# A nanobody against a DUF2314 domain-containing protein from Bacillales

Target: MYKLMNAVVQNKLHPNTFEIPTKSDIAKIKIDTYVKLCFEEVGKQSERMWVLVTFADGENFNGVLHNQPVGLRSVKHGDVVKFKHYNILSAPY

Starting nanobody, numbered sequentially like the target: QVQLQESGGGLVQAGGSLRLSCAASGSLSSKFFLTWYRQAPGKQREWVATMFGGGEISYASSVEGRFTLSRDNAKNTVYLQMNSLKPEDTAVYYCNLYRRGRRYWGQGTQVTVSS

Predicted starting complex, target first:
């Protein structure tokens, strides 16, 4: 079973070296935007992977994983991923 | 409007190699995602590989180790080098470009791998 890193918490712990999108950047996220999330499994290295957004209301999001994980086993390319605004590491415009 | 042209397909014996090209009519810039898909007769379209913004690359497990994406910025072209080809790789290969909130598709190039 995977979980998603809380990027906001990680930014608070490491503000000079872990950057996150601004609130304005998050507000621009809509369907067909790619966002990067960090996927974690117990006993495995985390993987920062891209998700293509299929639902967005500014707080809650659904998307599909667009990477093939290297080591993670509980998620694969094409899986539906549900996430929150605070899970988002980056979003290209 | 960007137009994409795939090329480099053809007939090759199993174990052989081909290099596919996806050439864009406009500048690709630094922020694009480019995906190769393939579709064999009677099958659903299958994801092959994606080059993400920033240069990250991800491959489907069926092709990893055999296929390699690269790009030539001067030519606005992304290449799919296909080595150790198998009959199961036979398909029409399509490129898809995501850039600036828009998606573009090529018309496809046929790859046929004989045993």
């Amino acid at each position: 079973m995977y979980k998603l890193m809380n990027a906001v918490v990680q930014n608070k712990l490491h503000p000079n070296t872990f950057e996150i999108p601004t609130k304005s950047d998050i507000a621009k996220i809509k369907i067909d935007t790619y966002v990067k999330l960090c996927f974690e499994e117990v006993g495995k290295q985390s993987e920062r992977m891209w998700v293509l957004v299929t639902f967005a209301d500014g707080e809650n999001f659904n998307g599909v994983l667009h990477n093939q994980p290297v080591g993670l086993r509980s998620v694969k390319h094409g899986d539906v991923v549900k996430f929150k605004h605070y899970n988002i590491l980056s979003a290209p415009y | 409007q960007v137009q994409l042209q795939e090329s480099g397909g053809g007939l090759v014996q199993a174990g052989g190699s081909l290099r596919l090209s996806c050439a864009a009519s406009g500048s690709l810039s630094s922020k694009f995602f480019l995906t190769w898909y393939r579709q064999a007769p009677g099958k659903q379209r299958e994801w092959v590989a994606t080059m993400f913004g920033g240069g990250e690359i991800s491959y489907a497990s069926s092709v990893e180790g055999r296929f390699t994406l690269s790009r030539d910025n001067a030519k606005n072209t992304v290449y799919l080098q296909m080595n150790s080809l198998k009959p199961e790789d036979t398909a029409v290969y399509y490129c898809n470009l995501y850039r600036r909130g828009r998606r573009y598709w090529g018309q496809g190039t046929q790859v046929t791998v004989s045993s």

Every effect described rests on a computer model's assessment of the interface, so structures and outcomes alike are predicted rather than measured.

## F52L/E56S

In the binder's CDR2, Phe52 lies against target Trp50, His66 and Asn67, while Glu56 hydrogen-bonds to Trp50. The double mutant is predicted to bind far worse, and the starting design stays the lead. No reliable pose emerges, possibly because both residues holding Trp50 from this loop change at once.

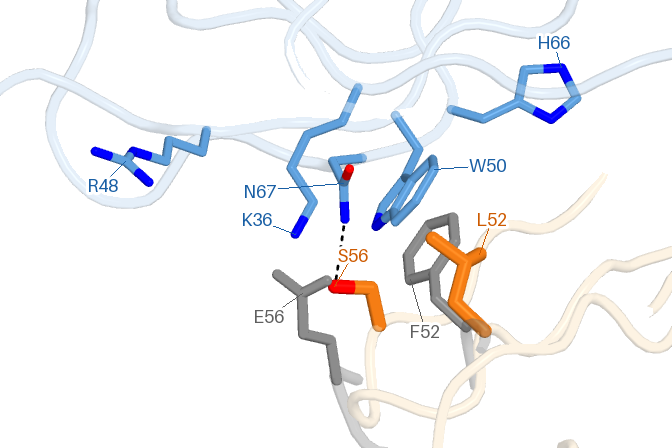
F52L/E56S near target Trp50, His66 and Asn67, with old side chains gray, new ones orange and target residues blue. Dashes in these pictures mark polar contacts in a single prediction; only those that persist from model to model count as bonds in the text.

## S58N/R103H

Ser58 in CDR2 touches target Asn67 and hydrogen-bonds to the Gln68 backbone; Arg103 in CDR3 grazes Asp32, Tyr34 and Leu52. Predicted affinity increases, making this the current lead. Asn58 keeps the backbone bond and adds one to Asn67, while His103 bonds to the Asp32 backbone and rests against Asp32 and Tyr34. Either better-fitting polar group could be responsible.

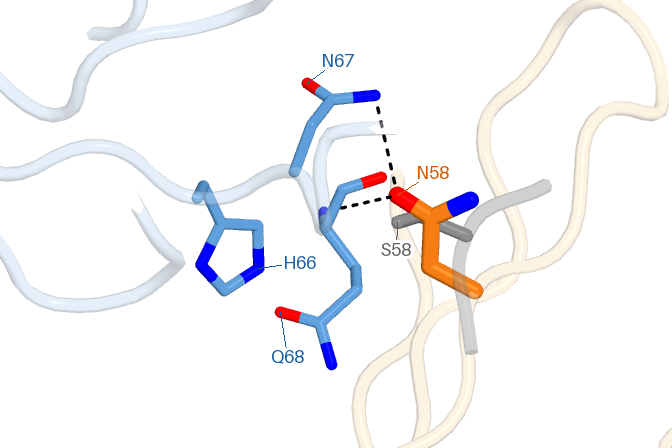
S58N beside target His66, Asn67 and Gln68.

## T50H/N58T

Thr50 in CDR2 hydrogen-bonds to target His66, and Asn58 to Asn67 and the Gln68 backbone. The modelled interaction gets much weaker, and both mutations are dropped. His50 reaches target His77, but the original bonds vanish, as does one from binder Thr35 to His66. The larger ring and shorter threonine apparently disrupt a polar network.

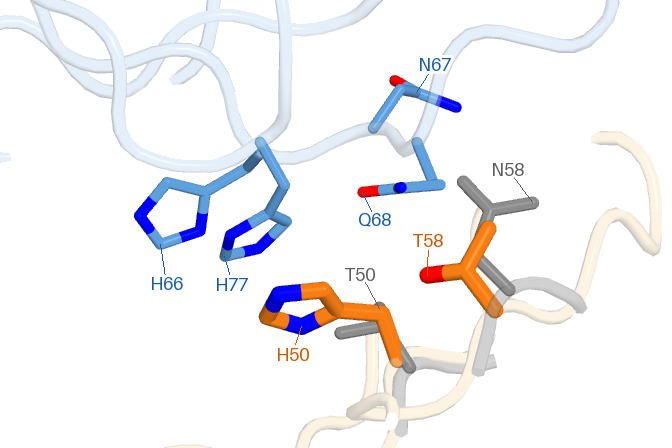
T50H/N58T with target His66, Asn67, Gln68 and His77.

## T35Q/Y98W

Thr35 in CDR1 hydrogen-bonds to target His66. Tyr98 in CDR3 covers target Thr33 and Tyr34, bonding to the latter's backbone. This pair is predicted to be very harmful and is discarded. Gln35 bonds to Tyr34 and His66, and Trp98 takes over the Asp32 backbone bond from binder His103. The larger side chains may crowd their neighbours despite making new contacts.

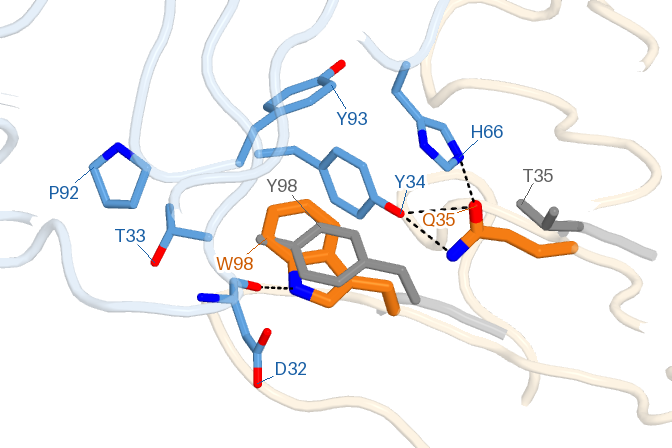
T35Q/Y98W among target Asp32, Thr33, Tyr34 and His66.

## G53L/Y98F

Gly53 in CDR2 only brushes target Tyr93, while Tyr98 meets Thr33 and Tyr34. The mutant is predicted to bind better and becomes the current lead. Leu53 adds nonpolar contact with target Trp50; Phe98 keeps the ring's packing but gives up the hydroxyl and the backbone bond. Added hydrophobic burial is a plausible explanation.

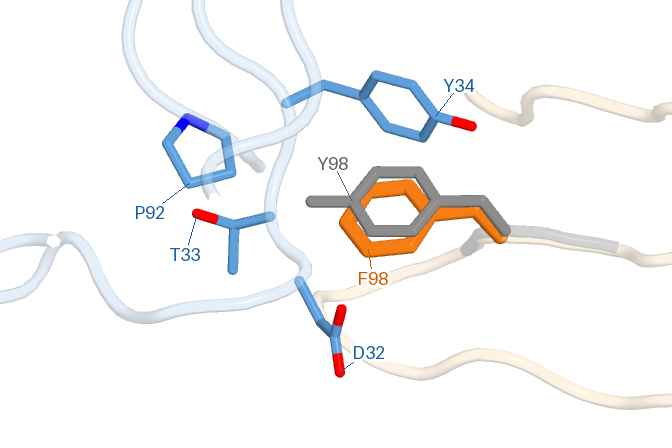
Y98F next to target Thr33 and Tyr34.

## F33E/F52M

Phe33 in CDR1 sits against target Tyr34 and Trp50, and Phe52 against Trp50, His66 and Asn67. Predicted affinity falls sharply, so the lead stands. The model cannot place this mutant confidently. A carboxylate and a flexible chain are probably poor substitutes for two rings on an aromatic surface.

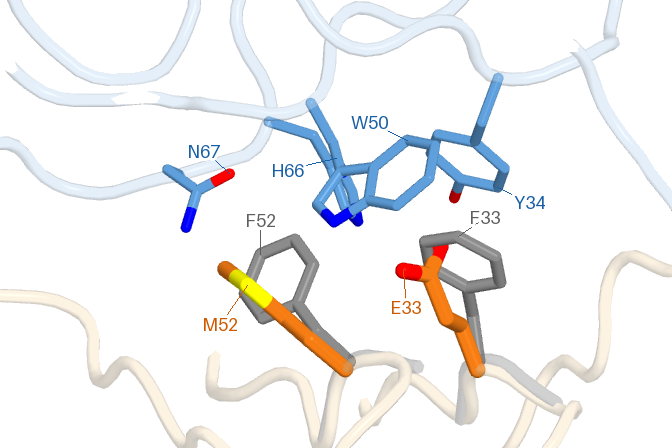
F33E/F52M laid onto the earlier pose, with target Tyr34, Trp50, His66 and Asn67.

## Y59D/R100F

Tyr59 in CDR2 skims target Gln68, and Arg100 in CDR3 skims Tyr93. The modelled interaction gets weaker, and neither mutation is kept. Both replacements remain just as peripheral, so the contacts do not explain the loss.

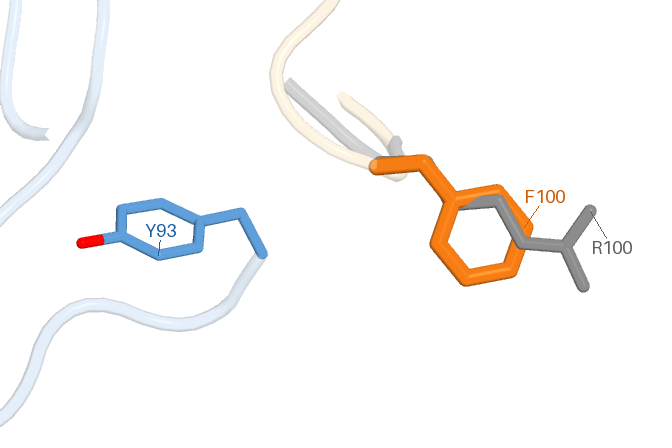
R100F near target Tyr93.

## F33N/G101Y

Phe33 contacts target Tyr34 and Trp50, whereas Gly101 in CDR3 hardly reaches Tyr93. The mutant is predicted to bind much worse and is set aside. Its pose is uncertain. Asparagine may offer too little nonpolar surface, or tyrosine may strain a loop that needs glycine.

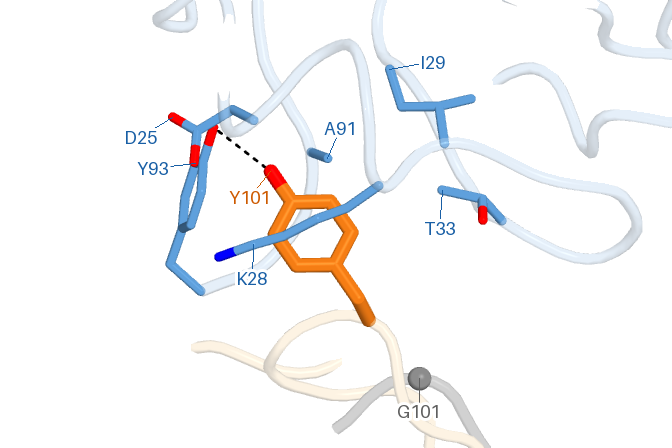
G101Y with target Asp25, Lys28, Ile29, Thr33, Ala91 and Tyr93.

## F33Y/E56R

Phe33 lies against target Tyr34 and Trp50, and Glu56 now has only marginal contact with Asn67. Predicted affinity decreases steeply, leaving the lead unchanged. Again there is no dependable pose. Position 33 may lack room for a polar hydroxyl, although the charge reversal could equally be responsible.

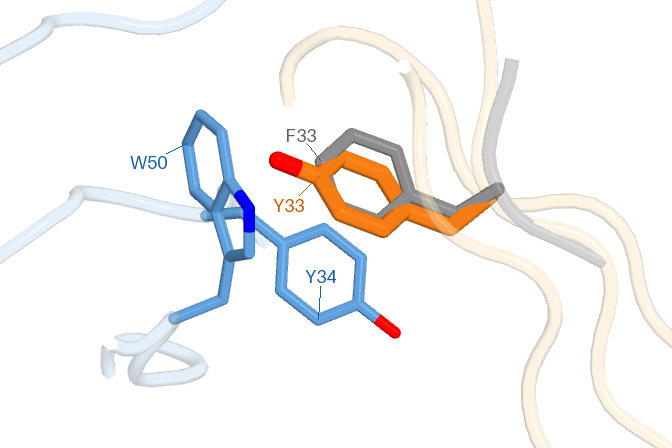
F33Y laid onto the earlier pose, beside target Tyr34 and Trp50.

## L53R/F98V

Leu53 leans on target Trp50, and Phe98 on Thr33 and Tyr34. Together these mutations are predicted to be strongly harmful, and the lead is retained. Arg53 touches Pro92 instead of Trp50, and Val98 reaches only Tyr34. Reduced nonpolar coverage at both sites probably accounts for this.

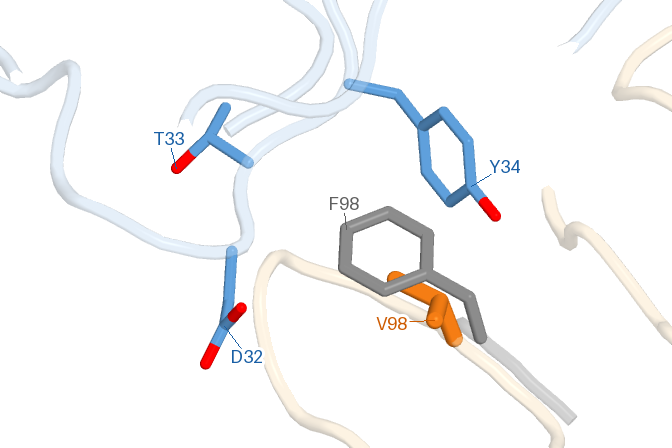
F98V with target Asp32, Thr33 and Tyr34.

## F33H/Y59L/F98Y

Phe33 contacts target Tyr34 and Trp50, Tyr59 grazes Gln68, and Phe98 covers Thr33 and Tyr34. The modelled interaction becomes far weaker, and the mutant is dropped. It has no well-defined pose. Because earlier leads docked with Tyr98, suspicion falls more on the other mutations, particularly the smaller, more polar His33.

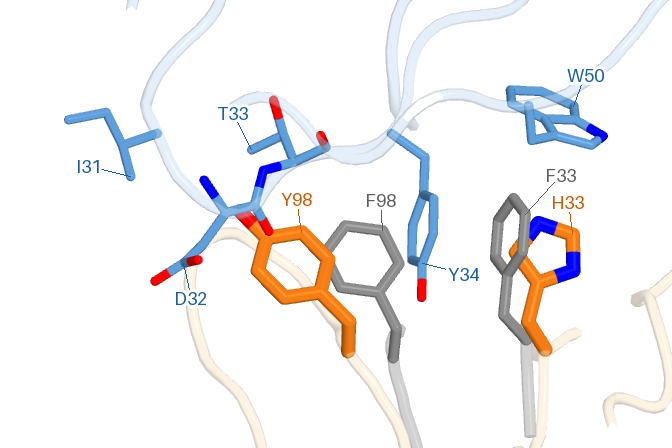
F33H/F98Y laid onto the earlier pose, with target Asp32, Thr33, Tyr34 and Trp50.

## L53G/F98Y/R102K

Leu53 touches target Trp50 and Phe98 touches Thr33 and Tyr34; Arg102 in CDR3 has no lasting partner. The mutant is predicted to bind worse and is not adopted. Gly53 loses contact, Lys102 makes none, and Tyr98 regains its bond to the Tyr34 backbone. That bond seems insufficient to offset the lost packing.

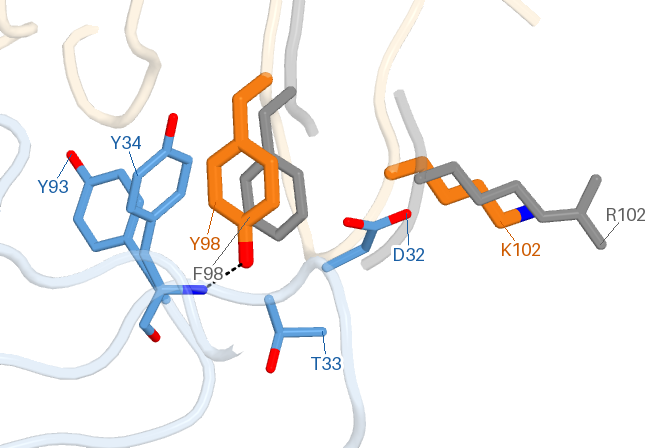
F98Y/R102K with target Asp32, Thr33, Tyr34 and Tyr93.

## S29G/R99L

Neither Ser29 in CDR1 nor Arg99 in CDR3 touches the target consistently. The modelled interaction gets stronger, and the mutant becomes the current lead. The replacements also stay clear of the target, so any explanation, such as altered loop shape, is indirect.

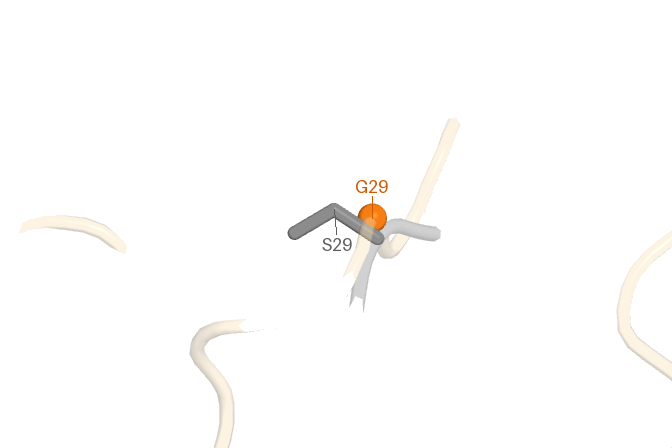
S29G, with no target residue close enough to draw.

## K31N/G55S

Lys31 in CDR1 and Gly55 in CDR2 both lack steady target contacts. The pair is predicted to be harmless but no help, so the lead stays. Asn31 brushes target Pro92 and Tyr93, and Ser55 remains free. Binder His103 gains contact with Tyr34 while Glu56 and Asn58 lose bonds to Asn67, changes that may cancel.

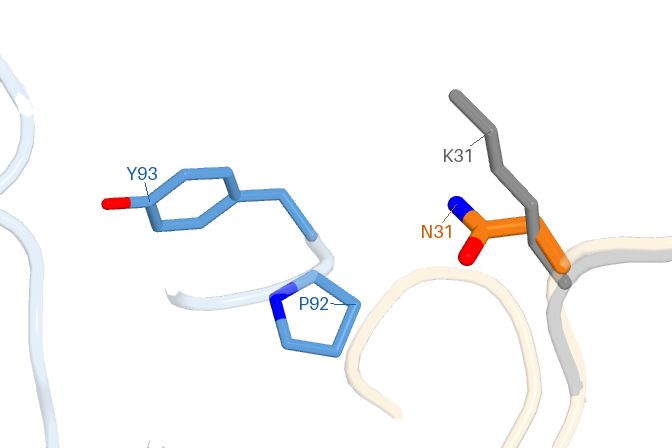
K31N near target Pro92 and Tyr93.

## F52Q/R100Y

Phe52 spans target Trp50, His66 and Asn67, while Arg100 lightly touches Tyr93. Predicted affinity decreases, and the mutant is discarded. Tyr100 stays peripheral. Gln52 keeps Trp50 and bonds to Asn67 but leaves His66, and binder Glu56 and Asn58 lose their Asn67 bonds. An amide probably cannot match the ring's breadth.

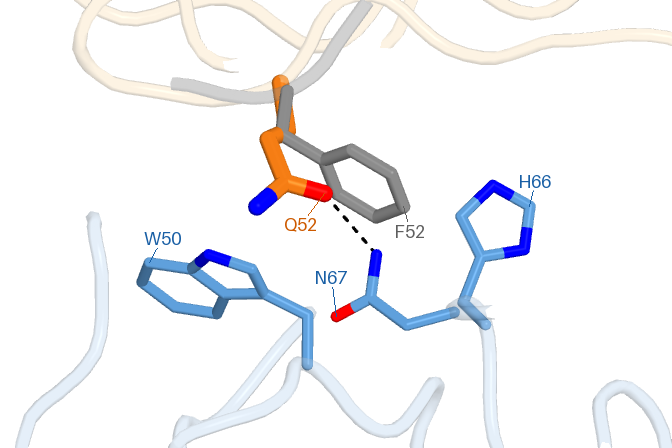
F52Q beside target Trp50, His66 and Asn67.

## F52T/F98Y

Phe52 bridges target Trp50, His66 and Asn67, and Phe98 covers Thr33 and Tyr34. This mutant is predicted to bind far worse, so the lead holds. Thr52 retains only Trp50 and Tyr98 only Tyr34, while bonds from binder Thr35 to His66 and Asn58 to Asn67 disappear. The short threonine may leave a gap that loosens its surroundings.

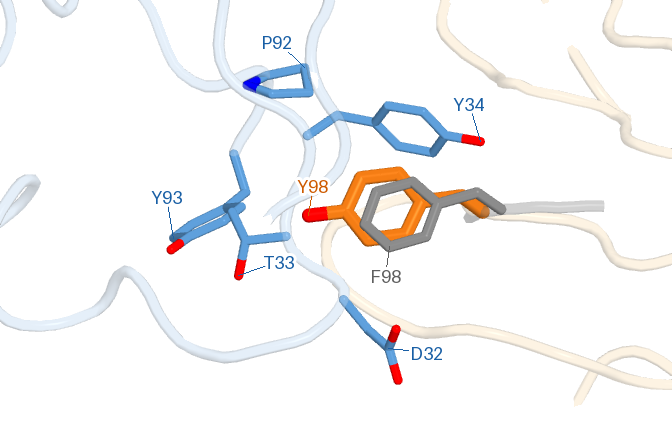
F98Y with target Asp32, Thr33 and Tyr34.

## S30N/G55S/I57L

Ser30 in CDR1, and Gly55 and Ile57 in CDR2, have no persistent target contact. The combination is predicted to be helpful and is carried forward. None of the new side chains engages the target, but the backbones of binder Tyr59 and Ser61 now bond to Gln68, while Glu56 and Asn58 lose their Asn67 bonds. A small shift of CDR2 may be responsible.

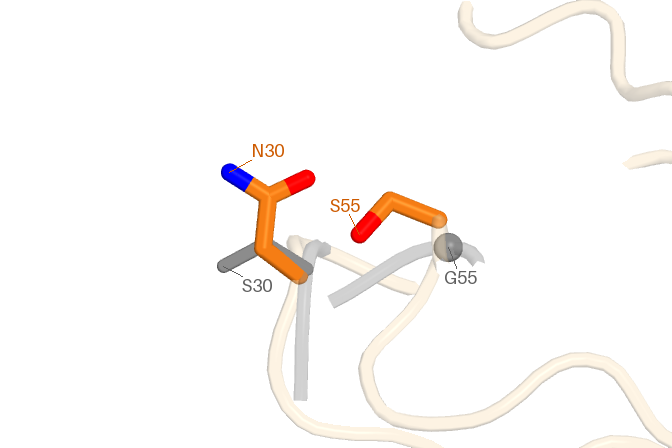
S30N/G55S, with no target residue near enough to draw.

## What the target wants from a binder

The last mutant is the best overall and is predicted to bind far better than the start, with a confidently modelled interface. It carries S29G/S30N/G53L/G55S/I57L/S58N/Y98F/R99L/R103H.

Final nanobody: QVQLQESGGGLVQAGGSLRLSCAASGSLGNKFFLTWYRQAPGKQREWVATMFLGSELNYASSVEGRFTLSRDNAKNTVYLQMNSLKPEDTAVYYCNLFLRGRHYWGQGTQVTVSS

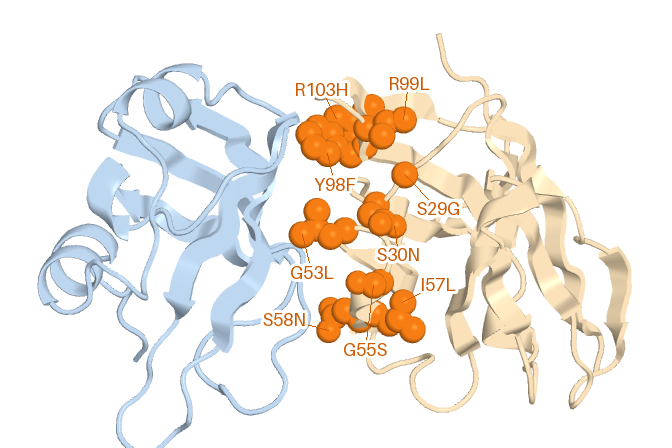
The final complex, target pale blue and binder pale orange, with side chains that differ from the start as orange spheres.

The predictions favor hydrophobic coverage of the target's strand residues Tyr34 and Trp50. Binder Phe33 spans both, Phe52 links Trp50 to His66 and Asn67, Leu53 meets Trp50 and Pro92, and Phe98 covers Thr33 and Tyr34. Beside them, His103 bonds to the Asp32 backbone.

Along the target's His66–Gln68 loop, the predictions favor compact polar partners: binder Thr35 and Thr50 for His66, and Asn58 for Gln68. The binder's Tyr59 and Ser61 backbones and framework Glu64 also bond to Gln68, and Trp47 lies against Gln68 and His77.

The predictions argue against replacing binder Phe33 or Phe52, enlarging Thr35 or Thr50, putting arginine or glycine at 53, and using valine or tryptophan at 98. Each was tried only alongside other mutations, so these cautions remain inferences, firmest for the two phenylalanines, where every replacement came with lower predicted affinity.